# Redesigning a nanobody against a Muribaculaceae DUF4286 family protein

Target, a DUF4286 family protein from Muribaculaceae: MILVNTTFLVESGLEGEWTVWAHTVYIPTAVSAGYRHPLLMRVFSQEDNGGTTYALQIQCDGMPEASDWLDKLQPVLLDEINRRWGQHVLHFTTMMEEVERV

Starting nanobody, numbered sequentially along the chain: QVQLVESGGGSVQAGGSLRLSCAASGVIDLIKVMGWFRQAPGKQREFVAAIRVSDGSTYYADSVKGRFTITRDNAKNTMYLQMDSLKPEDTAVYYCNAVVVDDDDDWYAYWGQGTQVTVSS

Predicted complex (target, then binder):
């Protein structure tokens, strides 16, 4: 199992609009393409960086599925974000492999 | 276990209007988001508009913002897409979409059959 985690750094005041986008565009696009277990989490931080950090995750059966997301669908979604909010919403993606299910 | 039936597609001249409908049935209480996607020949299916069921918040693709309006009639479990100021670039098959979350927190997507919209110059 590969977990694809995208971290979004959302500037203060944009949280409402961004979460609507995540819920109405990002997650439905992923689910409609067959990706599983979307999870949207707020990340708590001790530093006040003038915004809110979110983790948006999907589960993939393996690297081919994860690579398809990163190469074919996610770029379209992130291009929308970049056009709409520019540097006011930053994002980066980490892929993680499950070592052992405990 | 959600069924979606689209209607309202057709042909119009540029500058015209159409209204699409999507009637939902089945386990409709679990629907979180309803929306519209479209696919032109030779292109990928693209997002058009969506509405979040819990609070009615809407989101629109930049290409349709200000021209299209999505609404939902909760009593009829029907979503509508009012399409005004239509352009030839809006020509596509339009698909109704619904995303549900079941009691086990599993996510599912359902699609309608599609309805053709053709906008001529």
């Amino acid at each position: 199992m590969i977990l694809v985690n995208t971290t979004f750094l959302v500037e203060s005041g944009l949280e409402g609009e961004w979460t609507v986008w995540a819920h109405t565009v990002y997650i439905p696009t992923a689910v409609s393409a067959g990706y599983r277990h979307p999870l949207l989490m707020r990340v708590f931080s001790q530093e006040d960086n003038g915004g809110t950090t979110y983790a948006l995750q999907i589960q993939c059966d393996g690297m081919p599925e994860a690579s398809d997301w990163l190469d074919k669908l996610q770029p379209v979604l992130l291009d929308e974000i970049n056009r709409r909010w520019g540097q006011h919403v930053l994002h980066f993606t980490t892929m993680m492999e499950e070592v052992e299910r405990v | 276990q959600v069924q979606l039936v689209e209607s309202g597609g057709g042909s119009v001249q540029a500058g015209g209007s159409l209204r699409l409908s999507c009637a939902a049935s089945g386990v409709i209480d679990l629907i979180k988001v309803m929306g519209w996607f479209r696919q032109a020949p030779g292109k990928q299916r693209e997002f058009v508009a969506a509405i979040r069921v819990s609070d009615g918040s809407t989101y629109y693709a930049d290409s349709v913002k200000g021209r299209f309006t999505i609404t939902r009639d909760n009593a009829k479990n029907t979503m509508y897409l009012q399409m005004d100021s239509l352009k030839p670039e809006d020509t596509a098959v339009y698909y109704c979409n619904a995303v549900v979350v079941d009691d086990d927190d599993d996510w599912y997507a359902y699609w309608g059959q599609g309805t053709q919209v053709t906008v001529s110059s």

Nothing here is measured: the structures are computed, and the effect of each substitution is inferred from those predictions.

## Round 1: I28T

The binder's I28 sits in CDR1 and makes no lasting contact with the target. As a result of I28T, predicted affinity is essentially neither gained nor lost. Threonine also stays clear of the interface, which probably explains the indifference. The starting design remains the baseline.

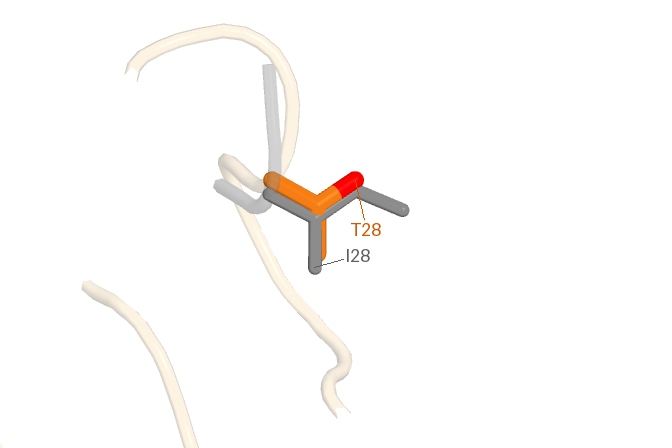
I28T, with the old side chain in gray and the new in orange; target residues, blue in these close-ups, are too distant to appear. Throughout, dashed lines are the polar contacts of just the one model drawn; the text counts only contacts that most of the models share.

## Round 2: K32M, R52L and Y108H

In the binder, K32 (CDR1) has no steady partner, R52 (CDR2) rests against target H23, and Y108 (CDR3) grazes target V31. In silico, these substitutions should lower affinity sharply. No reliable binding arrangement emerges, so there are no new contacts to inspect and no way to apportion blame.

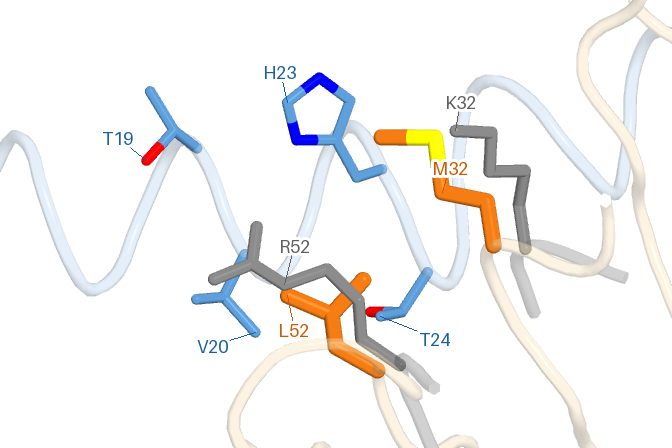
R52L and K32M beside target T19, V20, H23 and T24.

## Round 3: R52T

This time only the binder's R52, the neighbor of target H23, changes. R52T leaves the predicted hold on the target far looser than the baseline's, and the nanobody has no dependable placement. In this setting, a short threonine apparently cannot replace the contact that arginine's long side chain supplies.

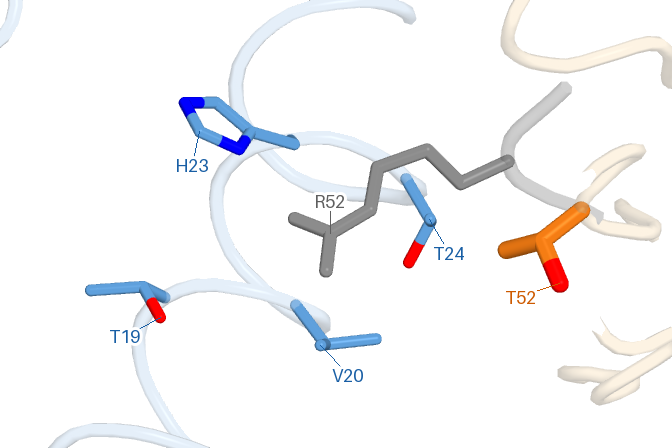
R52T near target T19, V20, H23 and T24.

## Round 4: I28T, L30I and Y108N

The binder's I28 and L30 lie away from the target, while Y108 just brushes target V31. If all three substitutions are applied, predicted binding stays about flat. Both CDR1 replacements remain out of contact, and N108 skims V31 as tyrosine did, suggesting that the aromatic ring contributes little. None is kept.

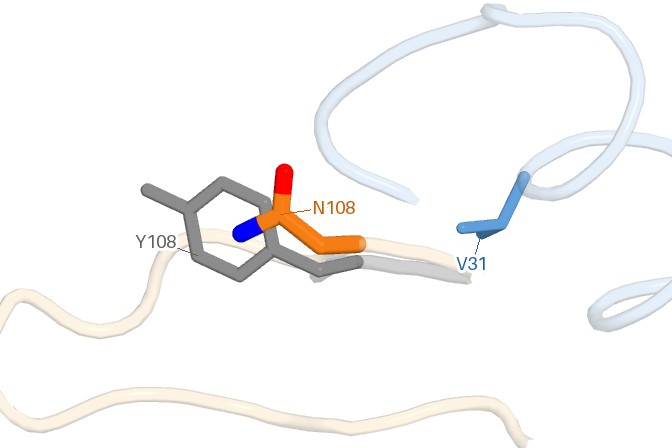
Y108N next to target V31.

## Round 5: A50I, N97D and Y108F

The binder's A50 (CDR2) lies against target T24, N97 (CDR3) hydrogen-bonds to target S32, and Y108 is at the edge of target V31. As a variant of the baseline, this is predicted to be a much weaker binder, with no convincing complex. Isoleucine may crowd T24, or aspartate may bring an unwelcome charge near S32, but the round cannot separate these explanations.

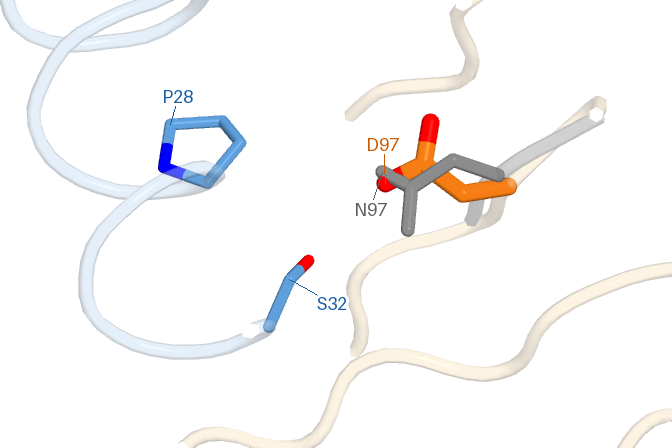
N97D with target P28 and S32, the variant overlaid on the baseline's pose.

## Round 6: N97R, D106T and W107L

All three positions are in CDR3: N97 bonds to target S32, D106 lightly touches target H37, and W107 spreads across target I27, V31 and P38. With these substitutions, much of the predicted affinity is lost, and the binder's position becomes uncertain. Leucine probably covers that hydrophobic patch less well than tryptophan's broad ring, though the other two changes could also be responsible.

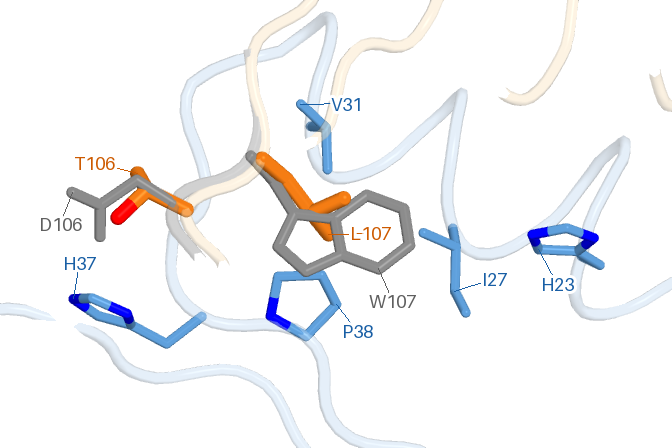
W107L and D106T with target H23, I27, V31, H37 and P38, the variant overlaid on the baseline's pose.

## Round 7: A50R, D106E and W107R

The binder's A50 meets target T24, D106 grazes target H37, and W107 covers the target's I27, V31 and P38 patch. In silico, the trio should greatly lower affinity. No trustworthy docking remains. Either arginine could be at fault, since one puts bulk where alanine fits and the other offers charge to a nonpolar surface.

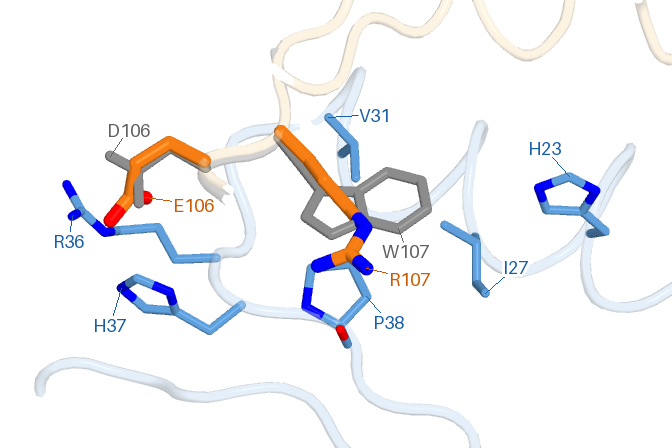
W107R and D106E with target H23, I27, V31, R36, H37 and P38, the variant overlaid on the baseline's pose.

## Round 8: K32D, R52T and V99T

In the baseline, K32 has no regular contact, R52 leans on target H23, and V99 (CDR3) lies against target P28. Together, the substitutions leave the predicted hold tighter, and this variant becomes the baseline.

The binder's D32 now touches target H23 and hydrogen-bonds to it. T52 also contacts H23, while T99 meets target V31 instead of P28. R52T was very costly alone in round 3, so its effect depends on its companions. Perhaps the shorter side chain works once aspartate gives the histidine a polar partner, although V99T may contribute too.

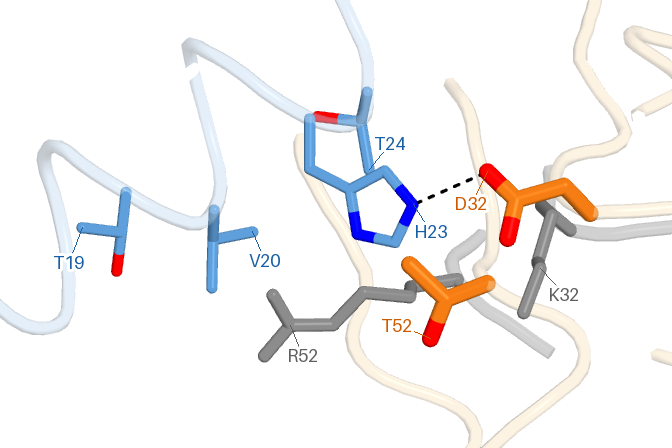
R52T and K32D around target H23, with T19, V20 and T24.

## Round 9: D32R, Y59F and A109I

The binder's D32 bonds to target H23, and A109 (CDR3) sits against target V31 and S32. Y59 (CDR2) contacts target W21, V25 and R84, with hydrogen bonds to E80 and R84. If these substitutions are applied, predicted binding drops steeply, leaving no settled pose. Losing the carboxylate, losing tyrosine's hydroxyl and adding bulk at 109 are all plausible causes.

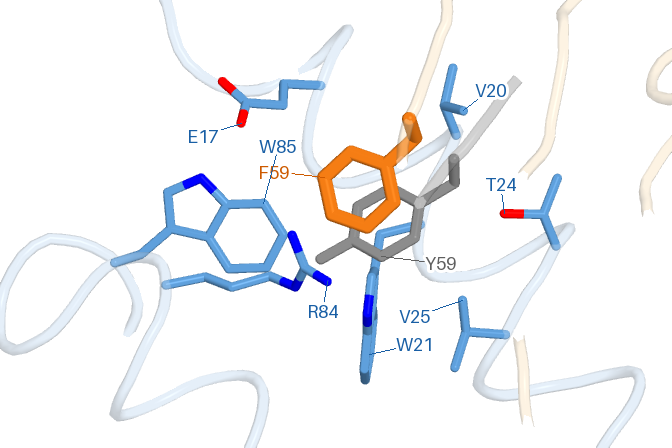
Y59F among target E17, V20, W21, T24, V25, R84 and W85.

## Round 10: D106N

The binder's D106 makes only glancing contact with H37, in a target loop. The D106N variant is predicted to be a stronger binder and becomes the baseline.

Asparagine itself still only skims H37, but the neighboring binder residue D105 gains two hydrogen bonds to it, one involving backbone. Removing a charge from this aspartate-rich stretch of CDR3 may ease internal repulsion and let D105 settle into place.

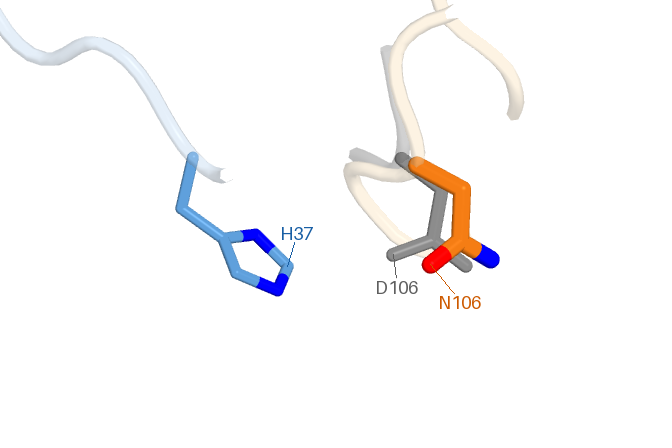
D106N beside target H37.

## Round 11: D32E, D105G and Y108T

The binder's D32 and D105 hydrogen-bond to target H23 and H37 respectively, and Y108 brushes target V31. As a result of these substitutions, predicted affinity falls heavily, and no credible complex forms. Both histidine contacts may suffer at once: glutamate keeps the charge but alters the reach, while glycine has no side chain to offer.

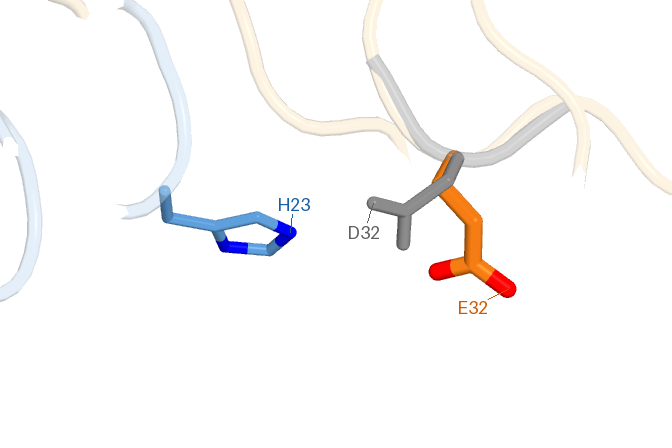
D32E near target H23, the variant overlaid on the baseline's pose.

## Round 12: S57N, Y59D and Y108V

The binder's S57 (CDR2) touches target V20, and Y108 grazes target V31. Y59 nestles among target V20, W21, V25 and R84 while bonding to E80 and R84. In silico, this combination should lower affinity.

The nanobody adopts a different pose, with N57 against target V31, D59 faintly touching target H23 and I27, and V108 just reaching target R84. The shift suggests that tyrosine's ring helps orient the binder, though Y59D is not tested alone.

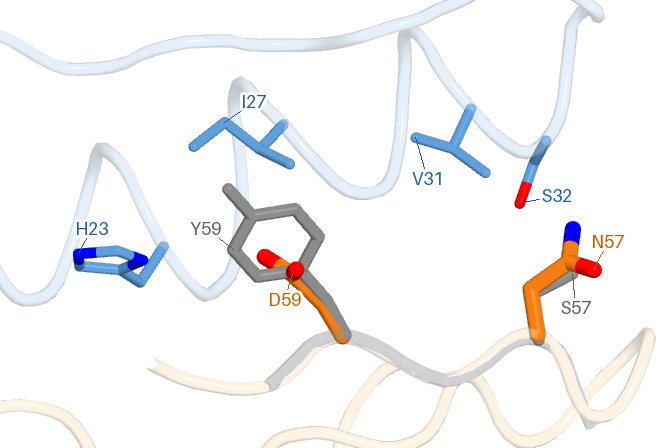
Y59D and S57N with target H23, I27, V31 and S32, the baseline binder overlaid on the new pose.

## Round 13: T52A, Y59E and A109R

The binder's T52 contacts target H23, Y59 occupies the site around target W21 and R84, and A109 adjoins target V31 and S32. These substitutions leave the modelled hold much looser, without a well-defined placement. Glutamate could in principle pair with R84, but it would cover W21 and V25 poorly. Arginine may also be too large for position 109.

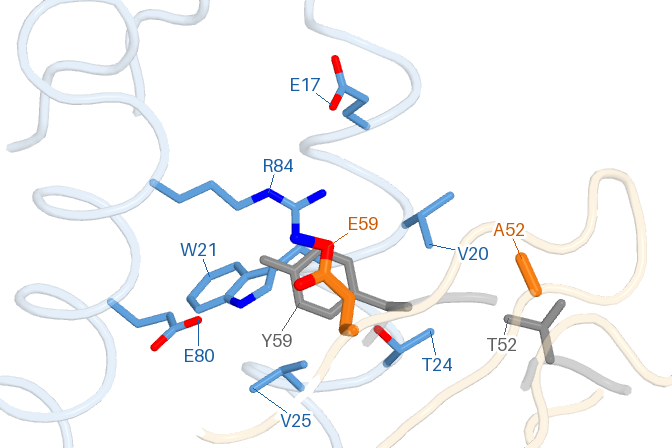
Y59E and T52A, with target E17, V20, W21, T24, V25, E80 and R84.

## Round 14: D32E, A50R and Y59I

The binder's D32 bonds to target H23, A50 abuts target T24, and Y59 spans target V20, W21, V25 and R84. With all three replaced, binding is expected to go down sharply, and the model cannot place the nanobody with confidence. Isoleucine is hydrophobic but lacks tyrosine's flat ring and reach. However, D32E and A50R each appeared in an earlier heavy loss, so the cause stays open.

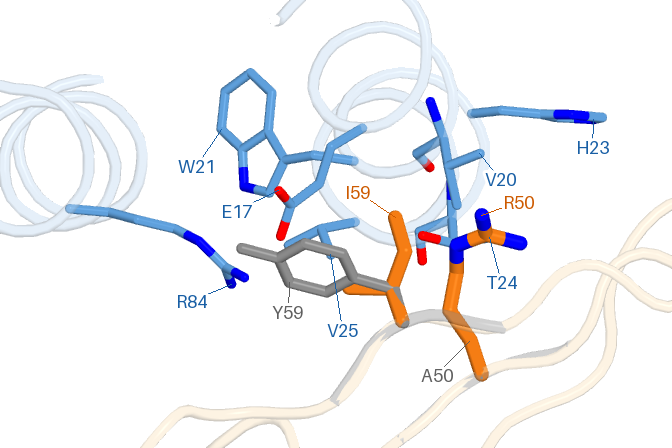
Y59I and A50R with target E17, V20, W21, H23, T24, V25 and R84, the variant overlaid on the baseline's pose.

## Round 15: D105G

The binder's D105 holds target H37 through two hydrogen bonds. As a variant of the baseline, D105G is a weaker predicted binder. Glycine retains only a slight touch and loses both bonds, which supports a useful role for the aspartate. The loss is milder than in round 11, implying that D32E, Y108T or both added to the damage there.

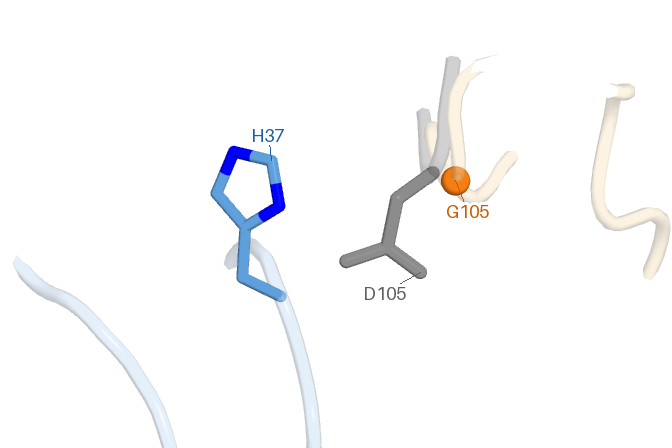
D105G next to target H37.

## Round 16: D32L, D105N and N106M

The binder's D32 bonds to target H23, D105 bonds to target H37, and N106 sits at the fringe of H37. These substitutions bring a large loss of predicted affinity, with no reliable pose. Leucine's side chain cannot hydrogen-bond to H23, and asparagine removes the charge beside H37, so both histidine contacts may again be compromised.

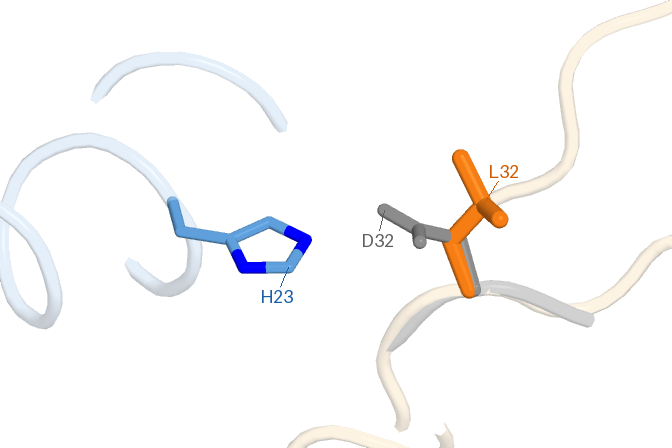
D32L near target H23, the variant overlaid on the baseline's pose.

## Round 17: A50G, D55G and V100T

The binder's A50 rests against target T24, while D55 (CDR2) and V100 (CDR3) have no consistent target partners. In silico, these substitutions should raise affinity, and the variant becomes the baseline.

G50 only grazes T24, and G55 and T100 remain out of contact. The binder's Y59 gains contact with target E17 but loses its hydrogen bond to E80, and binder V33 parts from target P28. These contacts do not clearly explain the gain. The glycines may let CDR2 seat differently, but no substitution is isolated.

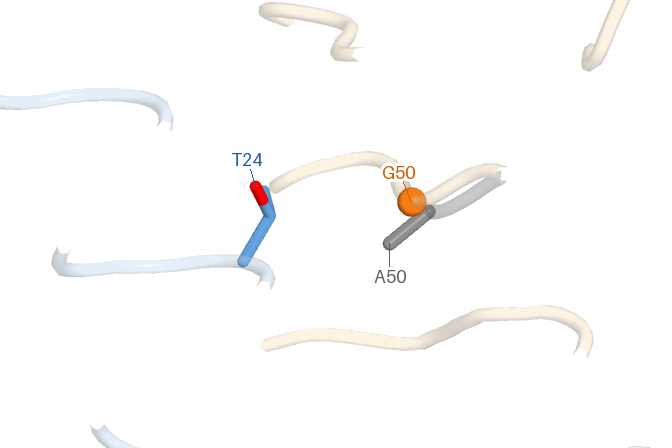
A50G beside target T24.

## The resulting design

The best design overall comes from round 17 and carries K32D, A50G, R52T, D55G, V99T, V100T and D106N. It is predicted to bind far better than the start, with a confidently modelled interface.

Final sequence: QVQLVESGGGSVQAGGSLRLSCAASGVIDLIDVMGWFRQAPGKQREFVAGITVSGGSTYYADSVKGRFTITRDNAKNTMYLQMDSLKPEDTAVYYCNATTVDDDDNWYAYWGQGTQVTVSS

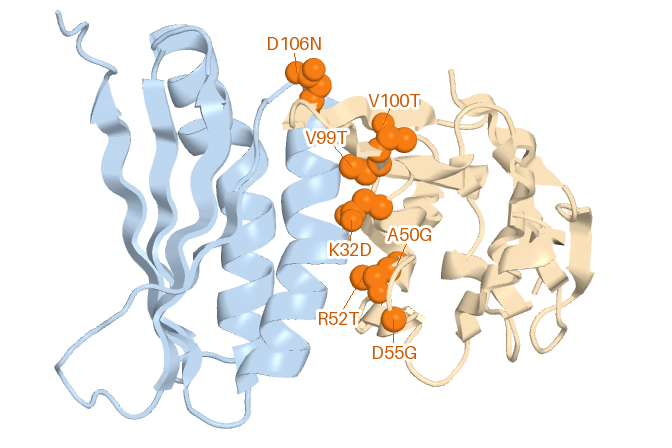
The final complex, with the target in pale blue, the binder in pale orange and side chains that differ from the start as orange spheres.

## What this target wants from a binder

The predictions favor a binder that covers the target's helical surface from E17 to S32 and gives histidines H23 and H37 polar partners. At H23, that means aspartate at binder position 32, with V33 and T52 alongside. The threonine at 52 is favored only in company, here with D32 and T99. At H37, it means aspartate at 105 next to a neutral asparagine at 106, a preference backed by single substitutions at both positions.

Two binder aromatics appear to carry much of the packing: Y59 against target E17, W21, V25 and R84, and W107 over target I27, V31 and P38. Every variant replacing either is predicted to bind worse, though each has other changes too. Framework residues complete the interface, with binder F47 on target V25, W111 on target S32, and D62 in a salt bridge with target R84.

Small side chains are favored at binder position 50, facing target T24, and at 109, facing target V31 and S32. Binder positions 28, 30 and 108 tolerate the few changes tried in rounds 1 and 4. The predictions argue against shortening R52 on its own or removing D105's side chain and, more tentatively, against adding bulk at 50 or 109, putting charge at 59 or 107, or replacing D32, even with glutamate.